The target was a type II toxin-antitoxin system HicA family toxin.

Target sequence: MRRKKYTKIPAISGKKLIRLLKKDGWNRARNTSDGMCLKKKVGNRIRVTYIDNTSKSLPIGTLMAILSDKQTGLGKKGLLELINRYGL

Starting nanobody (the binder, numbered sequentially along its chain): QVQLVESGGGLVQAGGSLRLSCAASGFTSRPIIVHWYRQAPGKEREWVAAIFVDGGDTHYADSVKGRFTISRDNAKNTVYLQMNSLKPEDTAVYYCNVNAVTPSLRLPQYWGQGTQVTVSS

Predicted starting complex, target first:
């Protein structure tokens, strides 16, 4: 079945974003009651992000912070590539 | 006000050891991970090691594995970097960096001012 191709970031929940990141080689660093901390060694450093494990769509400001160079470093383009590769 | 204060830097001969400290205060958000970074003259800042506040999971850059150990004293809110078998290429300003979590799920970073480590041959 052909997946929908996205040209803009759709609304995405914390649970869906966590699933996409796990498919992109991010691993759980620890569990908390509030959310999930994910880690990935990217080049010669460890990157970390913290994502609320919710079925509700993430606020846009929270999503942009997760995508920023201070966290995942994916940016909008990187997230679109993951969504189009693995499905939403 | 969040403050990170590094200490323990200095001049040491190759093969020697130093222990760096990063003392943290003023956090109103919960720290998740503490990193050490370093920056040598004329080079970009590079990541060295990290420790997660809960559970104590540790990670190291390949260049320091087996020689450096990161640890944390929860009672003193202080993170240490034990540096053994130091080499001249370890010469750098070492920076402490903390990621915390906020109610908005942002992961803000905080930086210290740095401590100089000089390894002579």

All structures and effects on binding described here were predicted from computer models of the interface, and none was measured.

## Arg106 to Leu

The first variant changed binder Arg106 to Leu in CDR3, where the arginine only grazed target Ala65. This was predicted to strengthen binding, and the variant became the current lead. The leucine made no lasting contact with the target. The benefit may have come from removing a positive charge near a target rich in lysine and arginine.

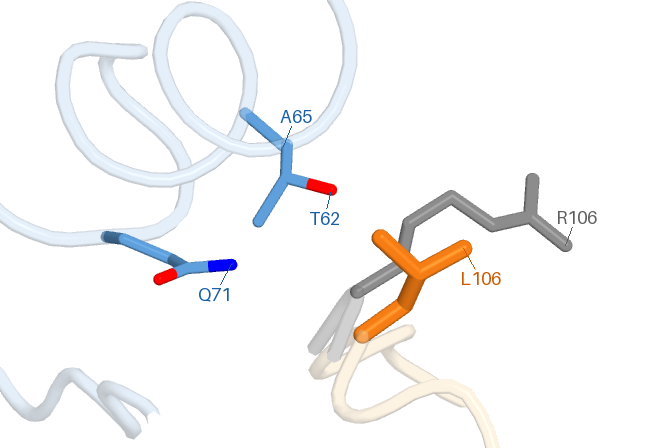
Binder Arg106 to Leu near target Thr62, Ala65 and Gln71, with the old side chain in gray, the new one in orange and target residues in blue. Only one of the repeated predictions is pictured each time, with dashes for its possible hydrogen bonds; a bond that most other predictions lack is treated as absent in the text.

## His35 to Phe

Binder His35, in CDR1, lay in light contact with target Ile46. Changing His35 to Phe was predicted to weaken binding, so the lead was kept. Phenylalanine met Ile46 just as lightly, which suggests that the histidine's polar groups were given up for no extra packing.

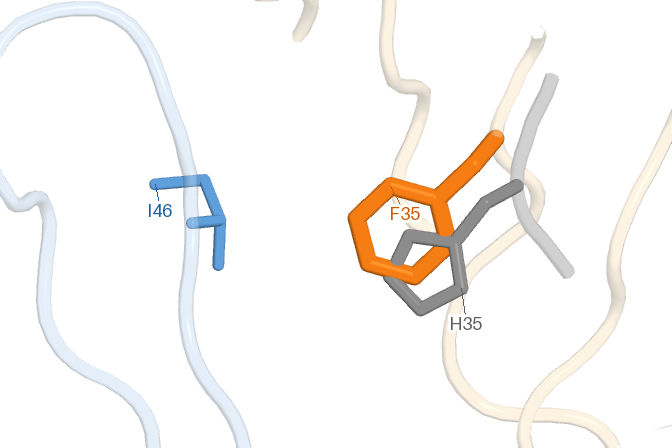
Binder His35 to Phe, with target Ile46.

## His59 to Trp

The next change was His59 to Trp in the binder's CDR2, at a residue that rested against target Ile46. It was predicted to be strongly deleterious and was dropped. The variant could not be placed reliably on the target, possibly because the larger double ring did not fit beside Ile46.

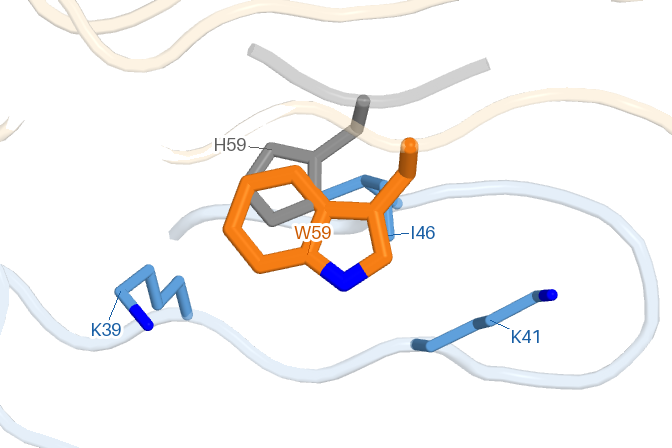
Binder His59 to Trp, with target Lys39, Lys41 and Ile46.

## Val34 to Thr

Binder Val34, in CDR1, had no regular contact with the target. Val34 to Thr was predicted to be beneficial and joined Leu106 in the current lead. Threonine also stayed clear of the target, and binder Phe52 lost a contact with target Ile46. The contacts did not explain the gain, which may have reflected an indirect effect on loop shape.

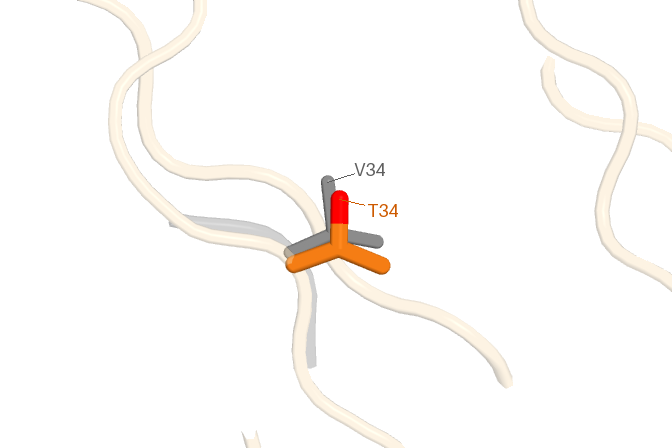
Binder Val34 to Thr, with no target residue close enough to be drawn.

## Phe52 to Tyr

Binder Phe52, in CDR2, sat against target Ala29, Lys39 and Val48. Changing Phe52 to Tyr was predicted to weaken binding greatly, and the lead stood. No dependable binding arrangement emerged. Tyrosine adds only a hydroxyl, so this largely nonpolar site may have lacked either room or a hydrogen-bond partner for it.

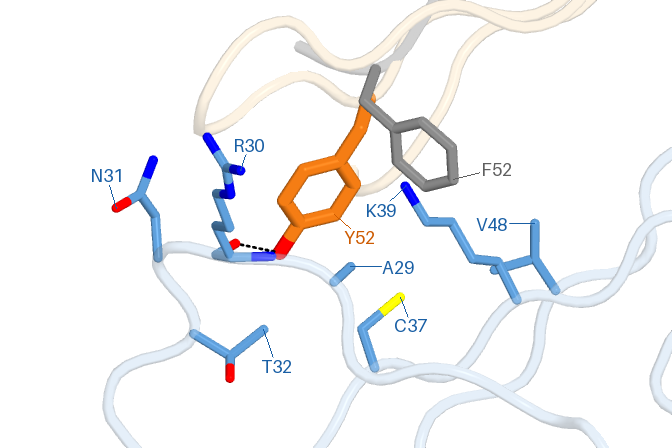
Binder Phe52 to Tyr, with nearby target residues including Ala29, Lys39 and Val48.

## Ser104 to Gly

This variant changed binder Ser104 to Gly, at a CDR3 position with no persistent target contact. The change was predicted to be deleterious and was not kept. Glycine made no contact either, but binder Arg30 lost its salt bridge to target Asp34 and its hydrogen bond to target Tyr50. Binder Leu105 also left Tyr50, while binder Ile32 settled against target Cys37. A more flexible CDR3 may have held these neighbors less well.

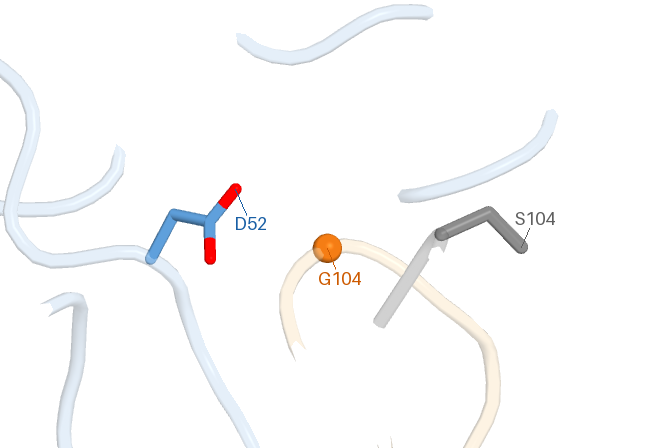
Binder Ser104 to Gly, with target Asp52.

## Pro108 to Val

Binder Pro108, also in CDR3, did not engage the target. Pro108 to Val was predicted to strengthen binding, giving a current lead with Thr34, Leu106 and Val108. Valine itself stayed off the target, but binder Leu106 now rested on target Thr62, and framework Tyr37 of the binder formed a hydrogen bond to target Arg45. A salt bridge from binder Asp62 to target Lys41 was lost. Releasing the proline's backbone constraint may have let the loop sit better.

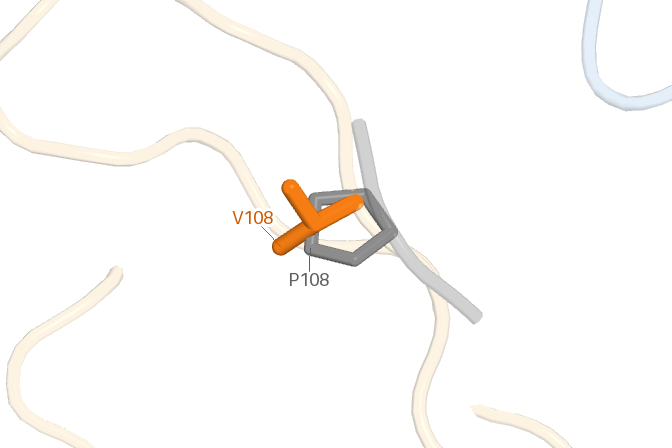
Binder Pro108 to Val, with no target residue near enough to be shown.

## Val101 to Tyr

In CDR3, binder Val101 leaned on target Tyr50. Changing Val101 to Tyr was predicted to weaken binding sharply, so valine stayed. The new ring still met Tyr50, but the salt bridge between binder Arg30 and target Asp34 disappeared. The extra bulk may have crowded that neighboring pair.

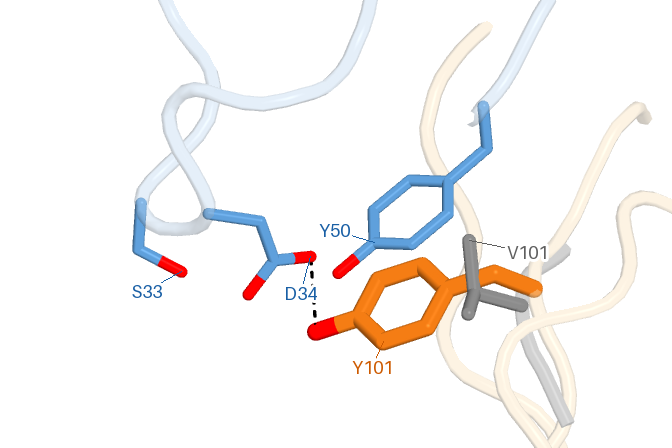
Binder Val101 to Tyr, with target Ser33, Asp34 and Tyr50.

## Ile32 to His

Binder Ile32, in CDR1, brushed target Thr32, Asp34 and Cys37. Ile32 to His was predicted to be highly deleterious and was set aside. Histidine lay against target Tyr50 instead. Binder His59 gained a hydrogen bond to target Lys39, while binder Tyr37 lost its bond to target Arg45. A polar ring may have been a poor substitute for an aliphatic side chain here, shifting how the binder sat.

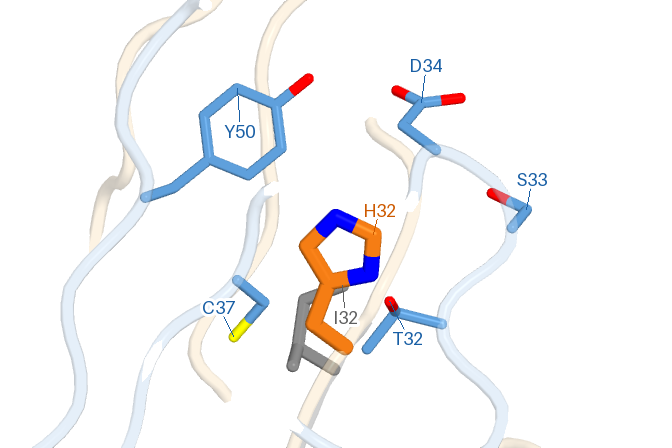
Binder Ile32 to His, with target Thr32, Ser33, Asp34, Cys37 and Tyr50.

## Leu107 to Gln

Binder Leu107, in CDR3, nestled among target Val48, Thr49, Tyr50 and Gln71, and its backbone formed a hydrogen bond to Gln71. Changing Leu107 to Gln was predicted to weaken binding substantially, and the lead was retained.

Glutamine still touched target Gln71 and formed a hydrogen bond to the backbone of Tyr50, but the rest of the leucine's contacts were gone, as was that between binder Leu106 and target Thr62. Binder Ile32 gained contact with target Tyr50, and binder His59 gained contact and a hydrogen bond with target Lys39. These additions apparently could not replace a well-fitted hydrophobic side chain.

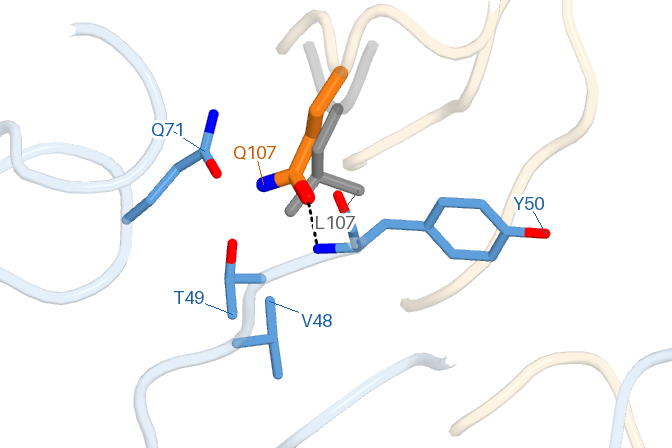
Binder Leu107 to Gln, with target Val48, Thr49, Tyr50 and Gln71.

## Asp54 to Thr

Binder Asp54, in CDR2, lay against target Asn31 and Thr32 and formed hydrogen bonds to the backbone of target Thr32 and Ser33. Asp54 to Thr was predicted to be roughly neutral and was not adopted. Threonine had only a glancing contact with target Arg30. The aspartate's bonds may have contributed little overall, since polar groups at an exposed loop can also bond with water.

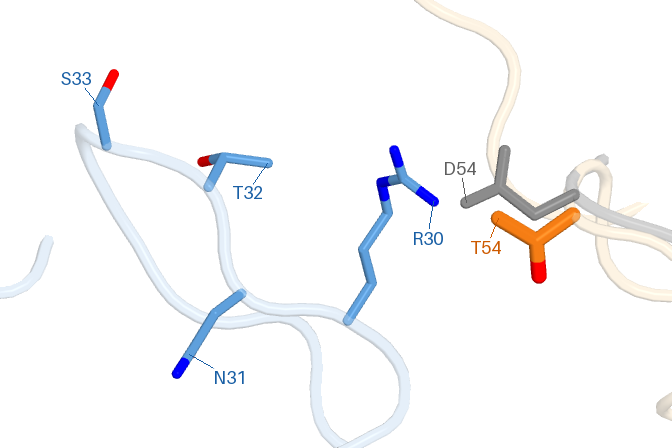
Binder Asp54 to Thr, with target Arg30, Asn31, Thr32 and Ser33.

## Leu107 to Pro

Another variant changed binder Leu107 to Pro, replacing the residue that contacted target Val48, Thr49, Tyr50 and Gln71. This was predicted to be severely deleterious, and leucine remained. The modelling gave no trustworthy complex. Proline is shorter, restricts the backbone and lacks an amide hydrogen, so it probably could not reproduce the leucine's fit.

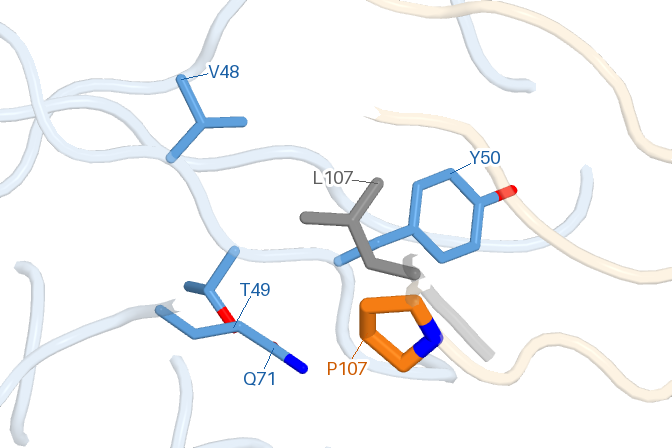
Binder Leu107 to Pro, with target Val48, Thr49, Tyr50 and Gln71.

## Leu107 to His

Binder Leu107 to His put an imidazole ring at the same site, between target Val48, Thr49, Tyr50 and Gln71. Binding was predicted to weaken greatly, and the change was discarded. The binder's position on the target was again uncertain. Together with glutamine and proline, histidine suggested that the site needed both the shape and the nonpolar character of leucine.

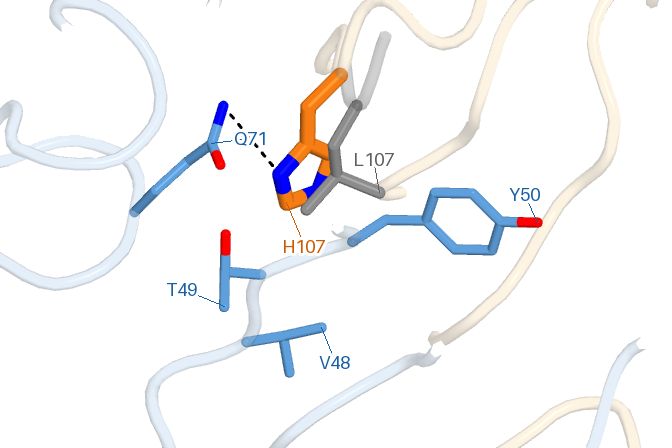
Binder Leu107 to His, with target Val48, Thr49, Tyr50 and Gln71.

## Val53 to Ile

Binder Val53, in CDR2, made no consistent contact with the target. Changing Val53 to Ile was predicted to be about neutral, leaving the lead as it was. Isoleucine just reached target Arg30, while binder Phe52 lost contact with target Val48. A peripheral position like this one could probably absorb an extra methyl group without much net effect.

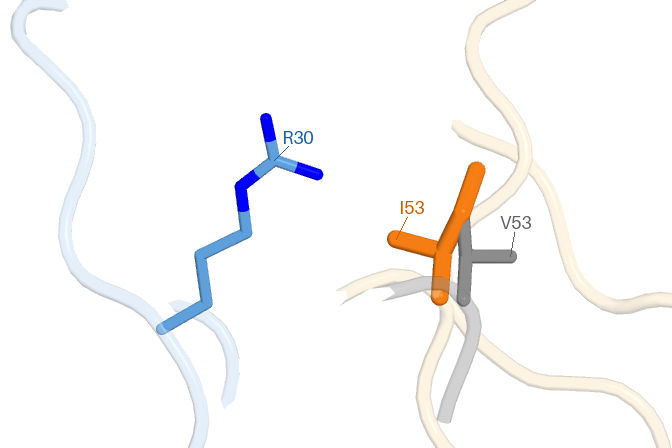
Binder Val53 to Ile, with target Arg30.

## Gln109 to Thr

Binder Gln109, in CDR3, formed a hydrogen bond to the backbone of target Lys70. Gln109 to Thr was predicted to weaken binding and was not carried forward. The shorter threonine held no contact with the target. Its branching next to the backbone may also have been awkward for the loop, so the cost could not be assigned to the missing bond.

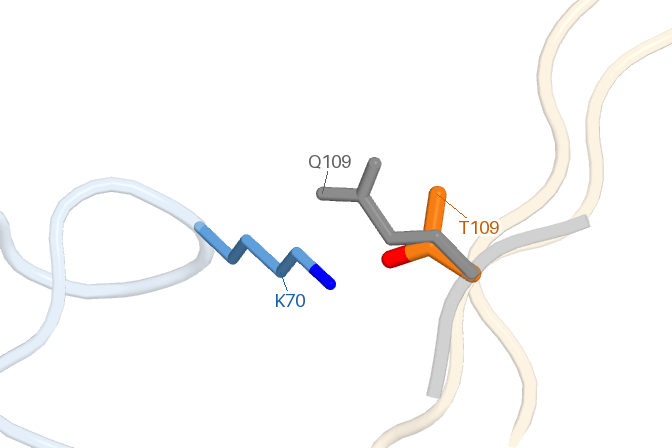
Binder Gln109 to Thr, with target Lys70.

## Gln109 to Gly

Changing binder Gln109 to Gly removed the side chain that bonded to the backbone of target Lys70. This was predicted to be essentially neutral, and the lead kept its glutamine. Glycine, like threonine, had no lasting target contact. The hydrogen bond therefore seemed dispensable, and threonine's penalty more likely arose from its own shape.

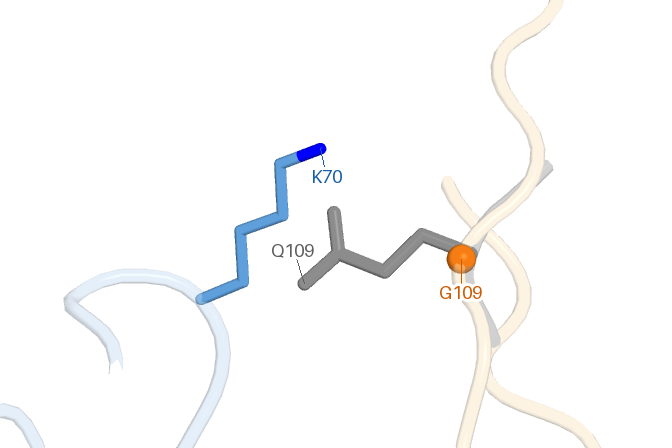
Binder Gln109 to Gly, with target Lys70.

## Ile32 to Asn

This variant changed binder Ile32 to Asn, at the CDR1 position that skimmed target Thr32, Asp34 and Cys37. It was predicted to be strongly deleterious and was rejected. Asparagine kept no regular contact with the target. Both polar replacements cost far more than the isoleucine's light contacts would suggest, perhaps because its hydrophobic bulk helped to organize CDR1.

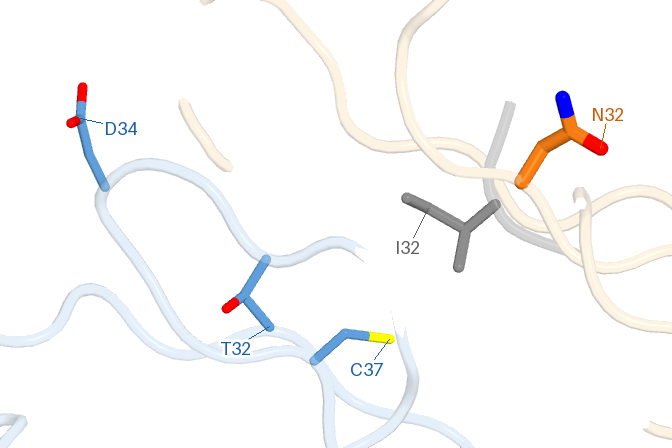
Binder Ile32 to Asn, with target Thr32, Asp34 and Cys37.

## Ile33 to Leu

Binder Ile33, in CDR1, pressed against target Val48. Ile33 to Leu was predicted to weaken binding markedly, so the lead was unchanged. Leucine still touched Val48, and binder Ile32 gained contact with target Tyr50. The contacts did not account for the loss, though moving the side chain's branch point may have spoiled a close fit.

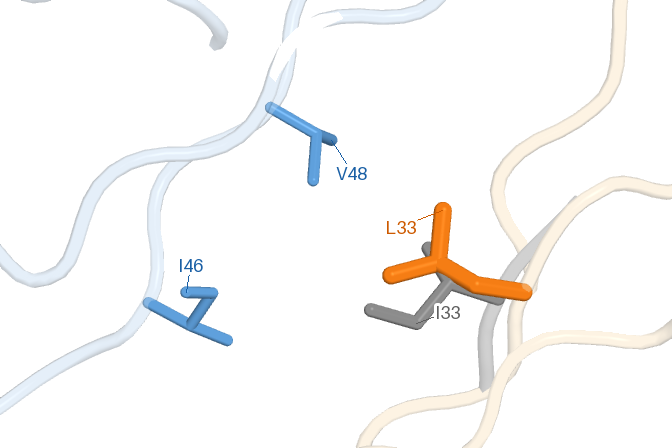
Binder Ile33 to Leu, with target Ile46 and Val48.

## Phe52 to Tyr with Val108 present

Binder Phe52 to Tyr was tried again, now in the lead carrying Val108, where the phenylalanine still lay against target Ala29, Lys39 and Val48. As before, it was predicted to be highly deleterious and was dropped. Once more no reliable complex was obtained, supporting the inference that this site had little tolerance for a hydroxyl.

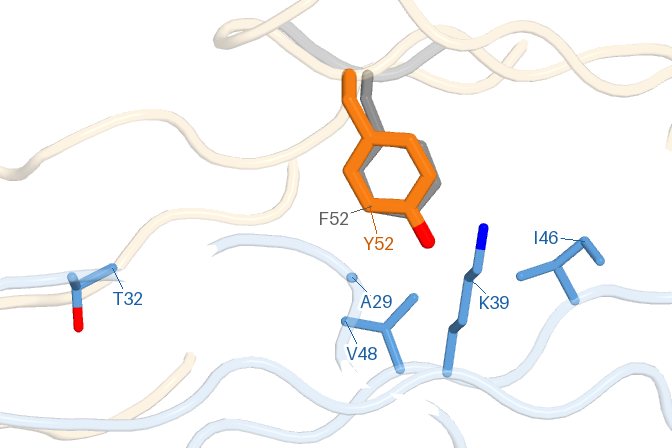
Binder Phe52 to Tyr, with target Ala29, Thr32, Lys39, Ile46 and Val48.

## The resulting design

The best design combined Val34 to Thr, Arg106 to Leu and Pro108 to Val. It was predicted to bind far more strongly than the starting nanobody, and its interface was modelled with confidence.

Final sequence: QVQLVESGGGLVQAGGSLRLSCAASGFTSRPIITHWYRQAPGKEREWVAAIFVDGGDTHYADSVKGRFTISRDNAKNTVYLQMNSLKPEDTAVYYCNVNAVTPSLLLVQYWGQGTQVTVSS

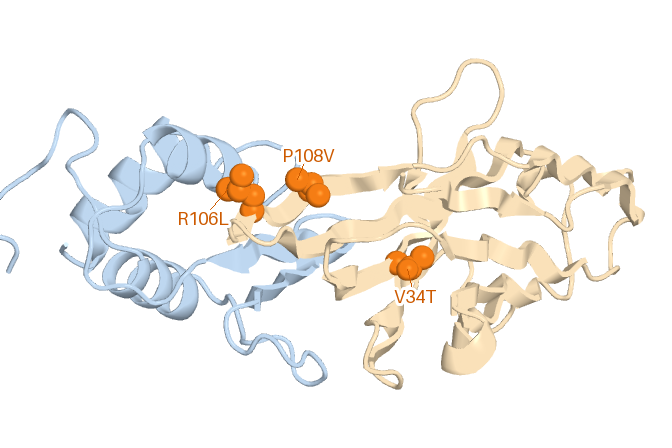
The whole final complex, with the target in pale blue, the binder in pale orange and the side chains that differ from the start as orange spheres.

## What the predictions favored

The predictions favored closely fitted nonpolar side chains over the target strand bearing Ile46, Val48 and Tyr50. On the binder, this meant Leu107 against target residues 48 to 50 and Gln71, Phe52 against target Ala29, Lys39 and Val48, Ile33 on target Val48, and a compact Val101 on target Tyr50. Binder His59 was preferred to tryptophan beside target Ile46, and Ile32 to polar residues despite its light contacts.

Around this core, binder Trp47 covered target residues 44 to 46, and binder Leu105 met target Tyr50 and Asp52. Salt bridges joined binder Arg30 to target Asp34 and binder Asp57 to target Lys39. None of these binder residues was varied, so their importance remained untested. The side-chain hydrogen bonds of binder Asp54 and Gln109 appeared expendable.

The predicted gains came at binder positions that had little or no target contact, favoring Thr34, an uncharged Leu106 and Val108 in place of proline. The predictions argued against glycine at binder position 104, threonine at 109, and more bulk at 35, 59 or 101. They also argued strongly against polar groups at 32, 52 or 107, proline at 107, and even the conservative swap to leucine at 33.